Side-chain changes in a nanobody designed against a MerR family regulator

The target was a bacterial MerR family DNA-binding transcriptional regulator, possibly a single domain of it.

Target sequence: MGNDVTPLTLGNYLTVGEAAETLGVSRSTLRNWDKAGKLKPYRHPVNGYRLYSRNELETLLKVVQSTQ

Starting nanobody, numbered sequentially along the chain: QVQLQESGGGLVMTGGSLRLSCAVSGRSVDDLNMAWFRQAPGKEREFVSGMIDILNVAYSADSVKDRFTISRDKTKNTVYLQMNSLKPEDTAVYYCAAMKNVLEMLKGLRSGESYWGQGTQVTVSS

Backbone model:
Amino acid sequence: MGNDVTPLTLGNYLTVGEAAETLGVSRSTLRNWDKAGKLKPYRHPVNGYRLYSRNELETLLKVVQSTQ
Amino acid sequence: QVQLQESGGGLVMTGGSLRLSCAVSGRSVDDLNMAWFRQAPGKEREFVSGMIDILNVAYSADSVKDRFTISRDKTKNTVYLQMNSLKPEDTAVYYCAAMKNVLEMLKGLRSGESYWGQGTQVTVSS
Repeated sequence: MGNDVTPLTLGNYLTVGEAAETLGVSRSTLRNWDKAGKLKPYRHPVNGYRLYSRNELETLLKVVQSTQ
Repeated sequence: QVQLQESGGGLVMTGGSLRLSCAVSGRSVDDLNMAWFRQAPGKEREFVSGMIDILNVAYSADSVKDRFTISRDKTKNTVYLQMNSLKPEDTAVYYCAAMKNVLEMLKGLRSGESYWGQGTQVTVSS
């Protein structure tokens, strides 16, 4: 029970490009929010690419929709 | 360094209204996720209302969302909580908080980068 690596599937996660499209912002904006600590991605355990949780982004978008 | 000071608490009758203020120093209210939490005696602190800076939107817990409204005044660098139709169960110490990470605020997580005021008491009588 010492192995802690679980294969990631992309079904639950978005790339930086997909997340940018979902939020209506640029990839640069997402990278800036990451650097500022405002919206932090996960990192793919093998290649280090930014991954955004689909569920977390949907929760954020529901907040925006519910306040209108 | 960010410092927060709440004011505006007090005693109010059921059905009444109060407006809480949170004066912010050290940073602009536009650069932080601002939130109100409350803690009733013997209960855990709970989220009340918040403002998400990267999307410039406000939201509130379901239990208060038709009665409480968060707002801000950039000129005074102050955040407000307008509380209407108050009920005895709203009795609590209300805390202003500032959090950098939006997802941690939405989840109610206590991450390492949050700032808190000392609280203001709200008491709602029958």

All structures and binding outcomes described here were predicted by computer, not measured.

1. With L changed to F at position 55, in CDR2, the binder was predicted to hold the target more tightly. The leucine had rested against the target's helical residues L60 and V64. Phenylalanine kept those contacts and also reached W33, so the larger, flat side chain probably filled this hydrophobic patch more completely. The variant became the parent, the design on which the next changes were made.

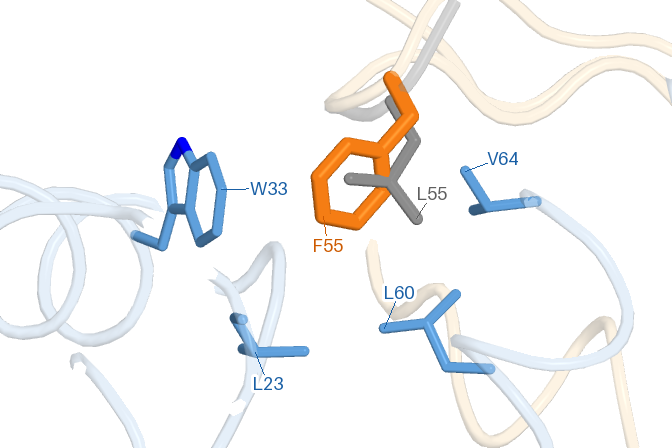
L to F at position 55, with the old side chain in gray, the new one in orange and target residues L23, W33, L60 and V64 in blue. Each close-up shows one of several predicted models, with close polar atoms joined by dashes; the text goes by what most predictions agree on, which may be fewer bonds.

2. The variant with L to F at position 103, in CDR3, was a worse predicted binder than the parent. L103 had packed against the target's L39 and E56. The phenylalanine variant could not be placed reliably on the target, so its contacts were unknown, although a rigid ring may have suited the site less well than leucine. The parent was kept.

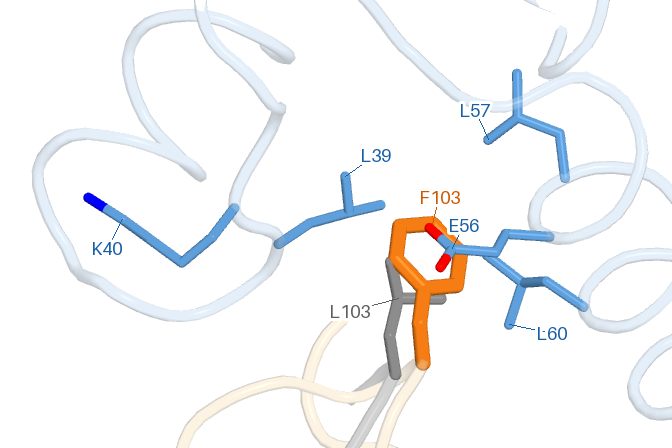
L to F at position 103, with target residues L39, K40, E56, L57 and L60.

3. Relative to the parent, L to E at position 103 made the nanobody a much poorer binder in the model. Again no dependable structure emerged. Glutamate would have put a negative charge beside the target's nonpolar L39 and acidic E56, which suggested both lost hydrophobic packing and charge repulsion. The change was discarded.

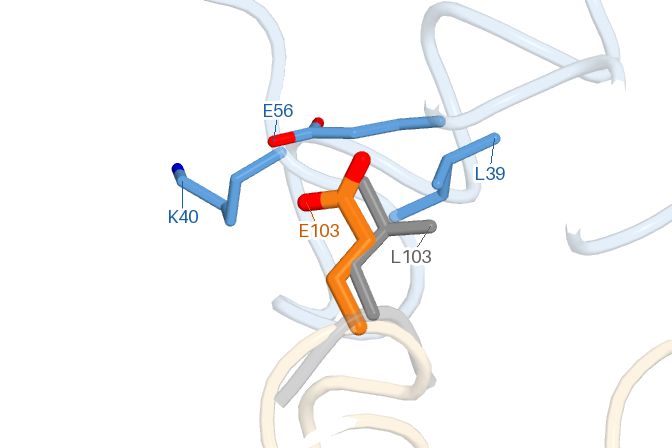
L to E at position 103, with target residues L39, K40 and E56.

4. For M to L at position 105, in CDR3, the prediction was improved binding. Neither side chain touched the target consistently. Nearby, however, the binder's N101 gained packing against target K40, and its L106 against target T59. Leucine may therefore have acted indirectly, by altering how the loop sat. The change was carried forward.

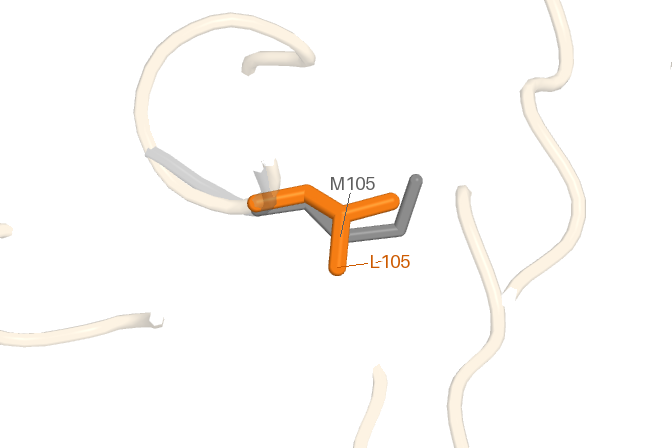
M to L at position 105, with no target residue close enough to be drawn.

5. Against the parent, the variant with K to R at position 107, in CDR3, was expected to be the stronger binder. Lysine had formed a salt bridge with the target's E56. Arginine preserved it and added a hydrogen bond to target Y42, as its broad guanidinium group can serve several partners at once. This apparently outweighed the loss of packing between binder L103 and target E56, and the variant became the parent.

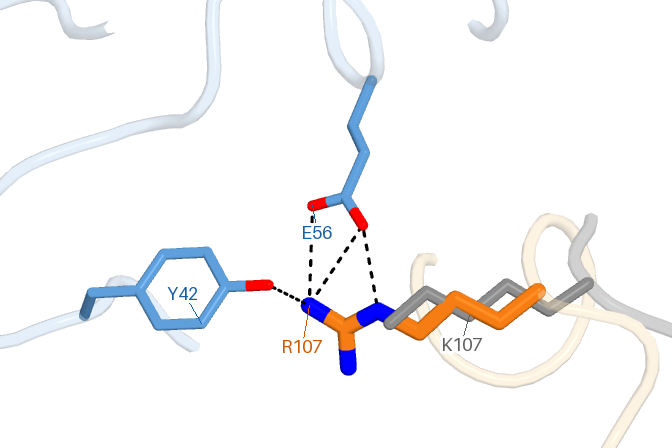
K to R at position 107, with target residues Y42 and E56.

6. With Y to V at position 59, V to T at position 102 and L to W at position 103, the modelled interaction lost much of its strength. V59, in CDR2, still met target V63. T102, in CDR3, kept the backbone hydrogen bond to target K38, added another bond to that backbone and stayed against L39, but lost L60. W103 spread from the target's L39 to K40, E56, L57 and L60, and hydrogen-bonded to the K40 backbone. Meanwhile, binder N101 lost its hydrogen bonds to the backbone of target G37 and K40, and binder V57 left target T67. The bulky tryptophan may have displaced the loop, but the changes could not be judged separately. None was kept.

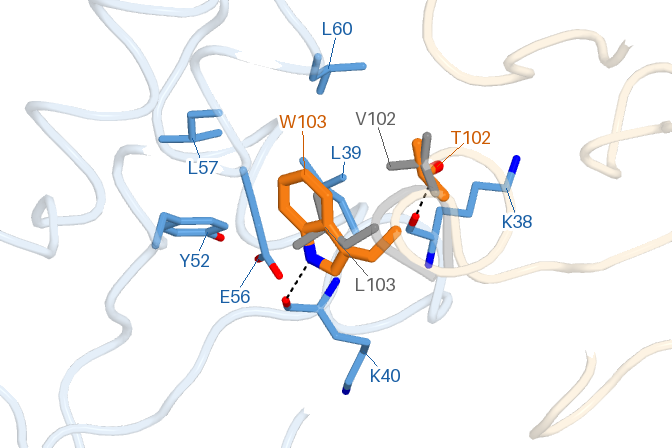
L to W at position 103 and V to T at position 102, with target residues including K38, L39, K40, E56 and L60.

7. Given A to P at position 58, Y to R at position 59 and V to A at position 102, the binder was predicted to hold the target far more loosely. In the parent, A58 had grazed target T67, Y59 had lain against target V63, and V102 had packed against target L39 and L60 while bonding to the K38 backbone. The variant gave no trustworthy structure. Lost nonpolar packing or a CDR2 backbone constrained by proline could have contributed. The parent stood.

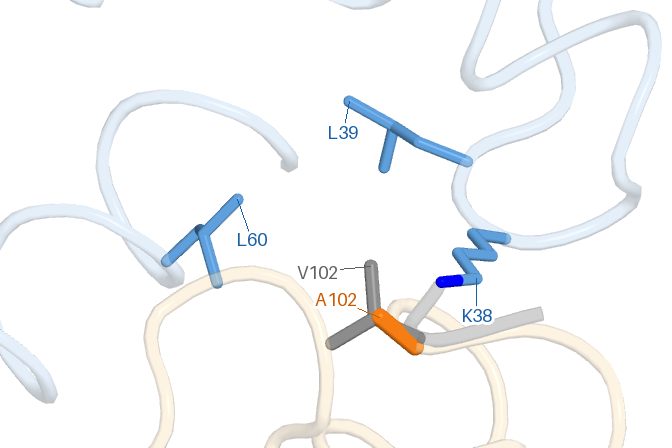
V to A at position 102, with target residues K38, L39 and L60.

8. The variant with F to L at position 55, A to N at position 58 and K to T at position 100 was a far worse predicted binder than the parent. L55 retained the target's L60 and V64 but gave up W33, and binder V57 lost target V64. N58, like alanine, only brushed target T67, while T100, in CDR3, added target K38 to the existing G37 contact. Undoing the first variant's change probably explained part of the decline, though the other changes were not tested alone. All were discarded.

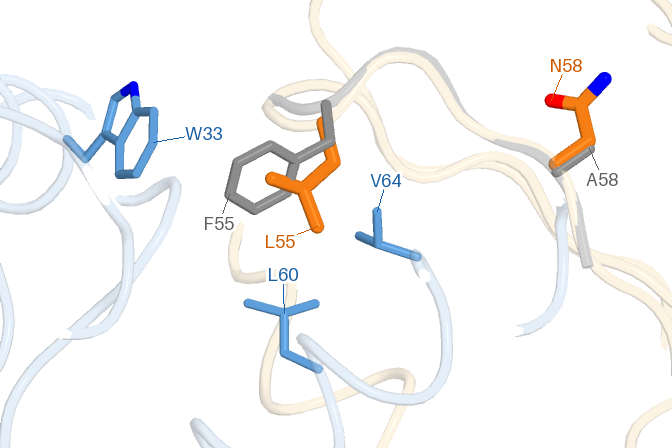
F to L at position 55 and A to N at position 58, with target residues W33, L60 and V64.

9. Tried again on the current parent, L to F at position 103 made the nanobody a much poorer binder in the model. This time a structure was available. Where leucine had touched only target L39, the ring also met K40, E56 and L57. Binder D31 gained a salt bridge to target K38, while binder V57 lost target T67. The ring may have shifted the binder into a less favorable fit despite the added contacts. Leucine was retained.

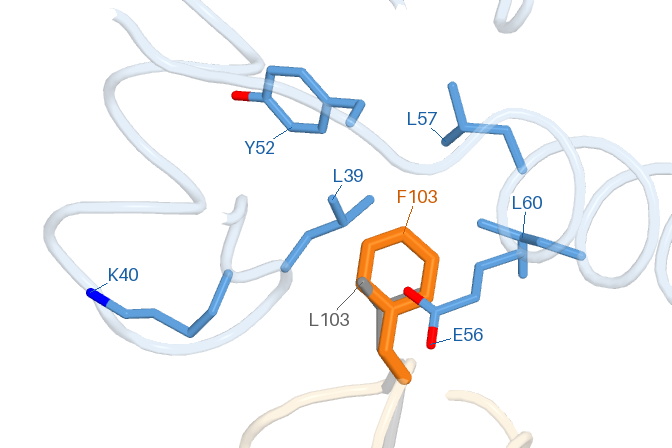
L to F at position 103, with target residues including L39, K40, E56 and L57.

10. For F to D at position 55, the computed result was far poorer binding. Phenylalanine had covered the target's W33, L60 and V64, and the variant could not be positioned with confidence. Aspartate is short and charged, so it would probably have left this patch unfilled while being costly to remove from water. The change was dropped.

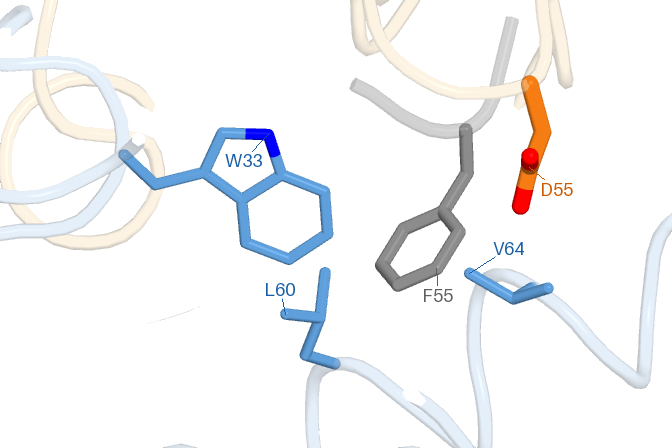
F to D at position 55, with the variant laid onto the parent's pose beside target residues W33, L60 and V64.

11. Against the parent, the variant with N to L at position 101, in CDR3, was expected to be much the weaker binder. N101 had made a backbone-to-backbone hydrogen bond with target G37, and had both packed against target K40 and bonded to its backbone. No reliable structure was obtained with leucine. Its side chain cannot form hydrogen bonds, so the result suggested that the asparagine amide helped anchor CDR3 to this target loop. N101 stayed.

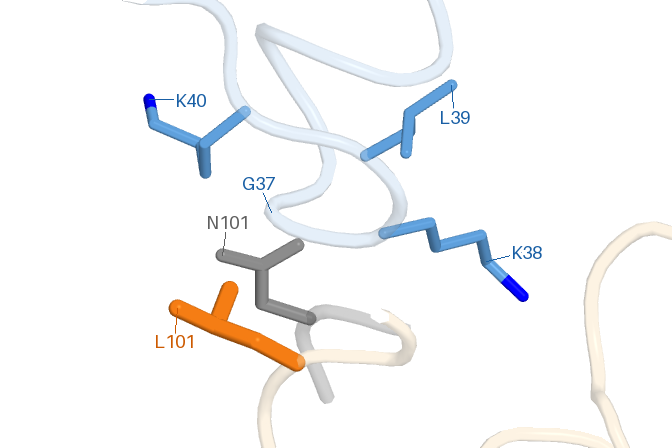
N to L at position 101, with target residues G37, K38, L39 and K40.

12. With K to A at position 100, the modelled interaction kept about the strength of the parent's. Lysine had packed against target G37, whereas alanine only skimmed G37 and K38. The long side chain and its charge thus seemed to contribute little. The parent was left unchanged.

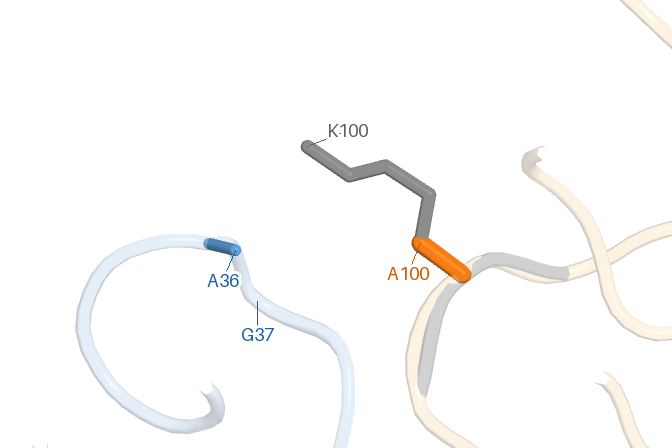
K to A at position 100, with target residues A36 and G37.

13. With N changed to D at position 56, in CDR2, the binder was predicted to hold the target about as well as the parent did. Neither residue made a lasting contact with the target. This probably explained why a negative charge was tolerated here, directly beside the sensitive position 55. The change was not adopted.

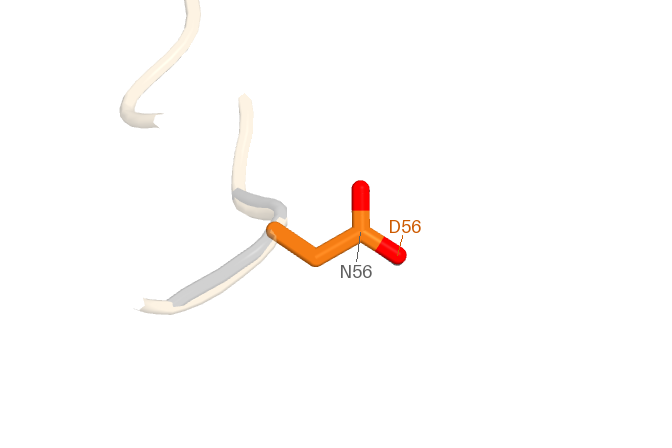
N to D at position 56, with no target residue close enough to be drawn.

14. The variant with F to Y at position 55 was about as good a predicted binder as the parent. Tyrosine packed against target L60 and V64 but lacked phenylalanine's contact with W33. That particular contact was therefore apparently dispensable, and a ring of this size on the hydrophobic patch may have mattered more. Phenylalanine was retained.

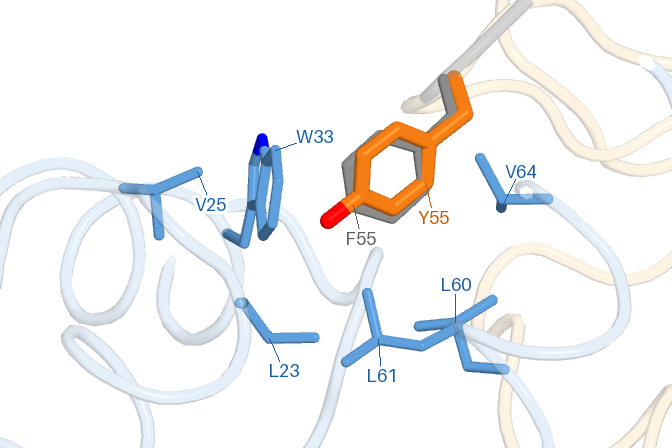
F to Y at position 55, with target residues including L23, W33, L60 and V64.

15. Relative to the parent, K to P at position 100 made the nanobody a poorer binder in the model. Packing against target G37 gave way to light contact with G37 and K38, just as it had with alanine, so contacts did not explain the difference. Proline may instead have constrained the backbone leading into the binder's N101 and V102. It was not kept.

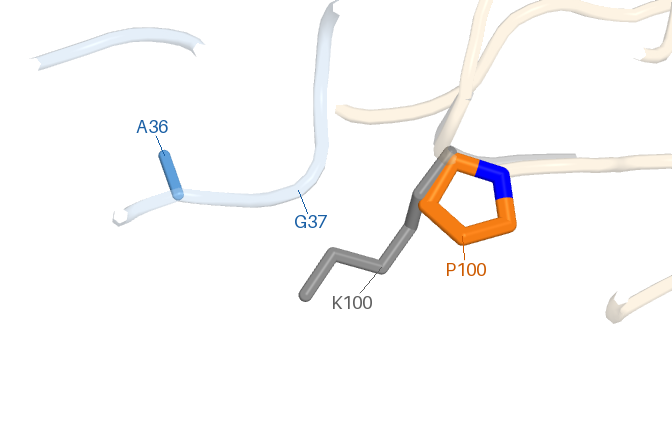
K to P at position 100, with target residues A36 and G37.

16. For A to P at position 58, K to R at position 100 and L to I at position 103, the prediction was much poorer binding. P58 still only grazed target T67. R100 exchanged packing on target G37 for a hydrogen bond to the A36 backbone, I103 touched target E56 as well as L39, and binder L106 reached target V63. However, binder N101 lost its hydrogen bonds to target G37 and K40, along with its packing on K40. Loss of this anchor was a plausible cause, though it could not be traced to one change. The parent stood.

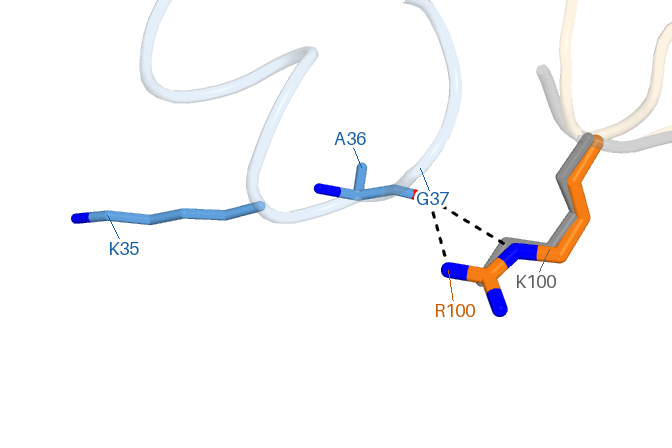
K to R at position 100, with target residues K35, A36 and G37.

17. Against the parent, the variant with F to W at position 55 was expected to be the weaker binder. Tryptophan kept the contacts with target W33, L60 and V64 and extended to L23. Since phenylalanine and tyrosine had both fared better, the double ring was perhaps too large to sit comfortably in the patch. The change was discarded.

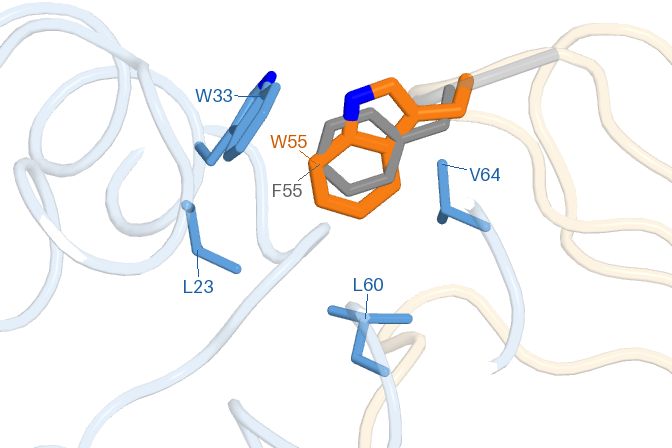
F to W at position 55, with target residues L23, W33, L60 and V64.

18. With V to K at position 57, M to V at position 99 and K to A at position 100, the modelled interaction gained strength over the parent's. K57, in CDR2, kept valine's packing against target V64 but lost T67. Position 99, in CDR3, had no consistent target contact before or after, and A100 lightly touched target G37 and K38. Because alanine alone had been neutral, the gain probably involved position 57, position 99 or the combination, but the contacts did not account for it. All three changes were carried forward.

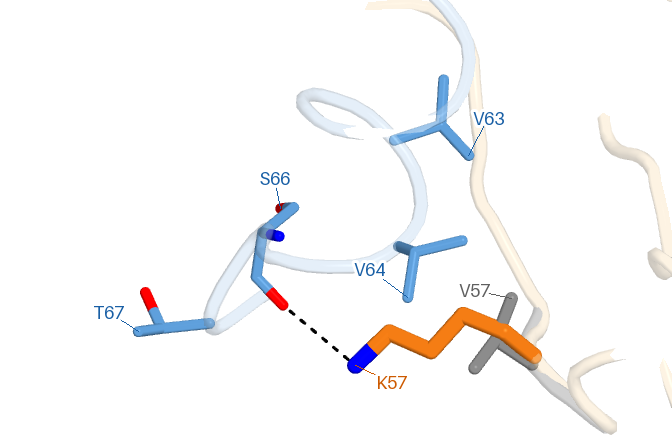
V to K at position 57, with target residues V63, V64, S66 and T67.

19. Given L to F at position 103, E to D at position 104 and E to Y at position 113, all in CDR3, the binder was predicted to hold the target far more loosely. F103 again reached beyond target L39 to K40, E56 and L57, while positions 104 and 113 remained without steady contacts. Binder D31 gained a salt bridge to target K38 and binder L106 met target E56, but binder F55 lost target W33. The earlier results made F103 a likely contributor, although its companions were not tested separately. The parent was kept.

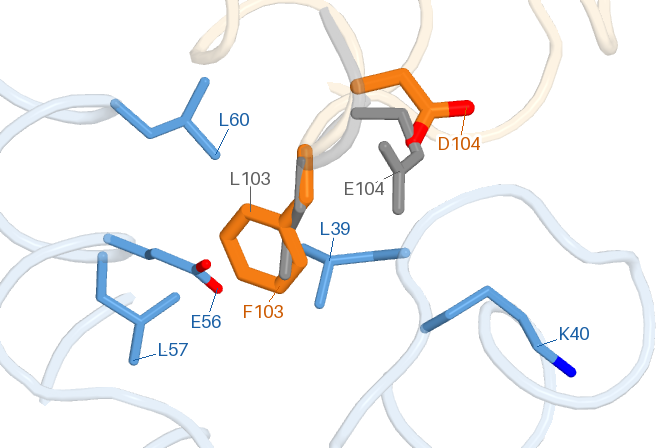
L to F at position 103 and E to D at position 104, with target residues L39, K40, E56, L57 and L60.

The best design was variant 18, which carried F55, K57, V99, A100, L105 and R107 in place of the starting residues. Its interface was modelled with confidence, and it was predicted to bind far better than the starting nanobody.

Final sequence: QVQLQESGGGLVMTGGSLRLSCAVSGRSVDDLNMAWFRQAPGKEREFVSGMIDIFNKAYSADSVKDRFTISRDKTKNTVYLQMNSLKPEDTAVYYCAAVANVLELLRGLRSGESYWGQGTQVTVSS

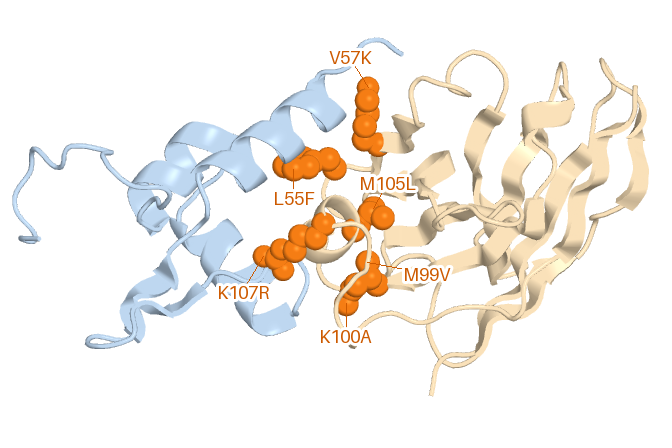
The final complex, with the target in pale blue, the binder in pale orange and the side chains that differ from the start as orange spheres.

The predictions favored a binder that covered the target's hydrophobic surface with side chains of moderate size. In CDR2, position 55 was best served by phenylalanine or tyrosine against target L60 and V64. Around it, the binder's I52, I54, K57 and Y59 packed against the surface formed by target W33, L60, V63 and V64, and D53 paired with target K38. In CDR3, the nonpolar V102, L103 and L106 together covered target L39, T59 and L60. The favored polar residues were asparagine at position 101, which together with V102 bonded to the backbone of the target loop from G37 to K40, and arginine at position 107, which engaged target E56 and Y42.

The predictions argued against aspartate or tryptophan at position 55, proline at position 100, leucine at position 101, and phenylalanine or glutamate at position 103, where no variant improved on leucine. Aspartate at position 56 and alanine at position 100 were tolerated, and leucine at position 105 helped without steadily touching the target. Overall, the model favored a close fit and intact backbone hydrogen bonds over simply reaching more of the target.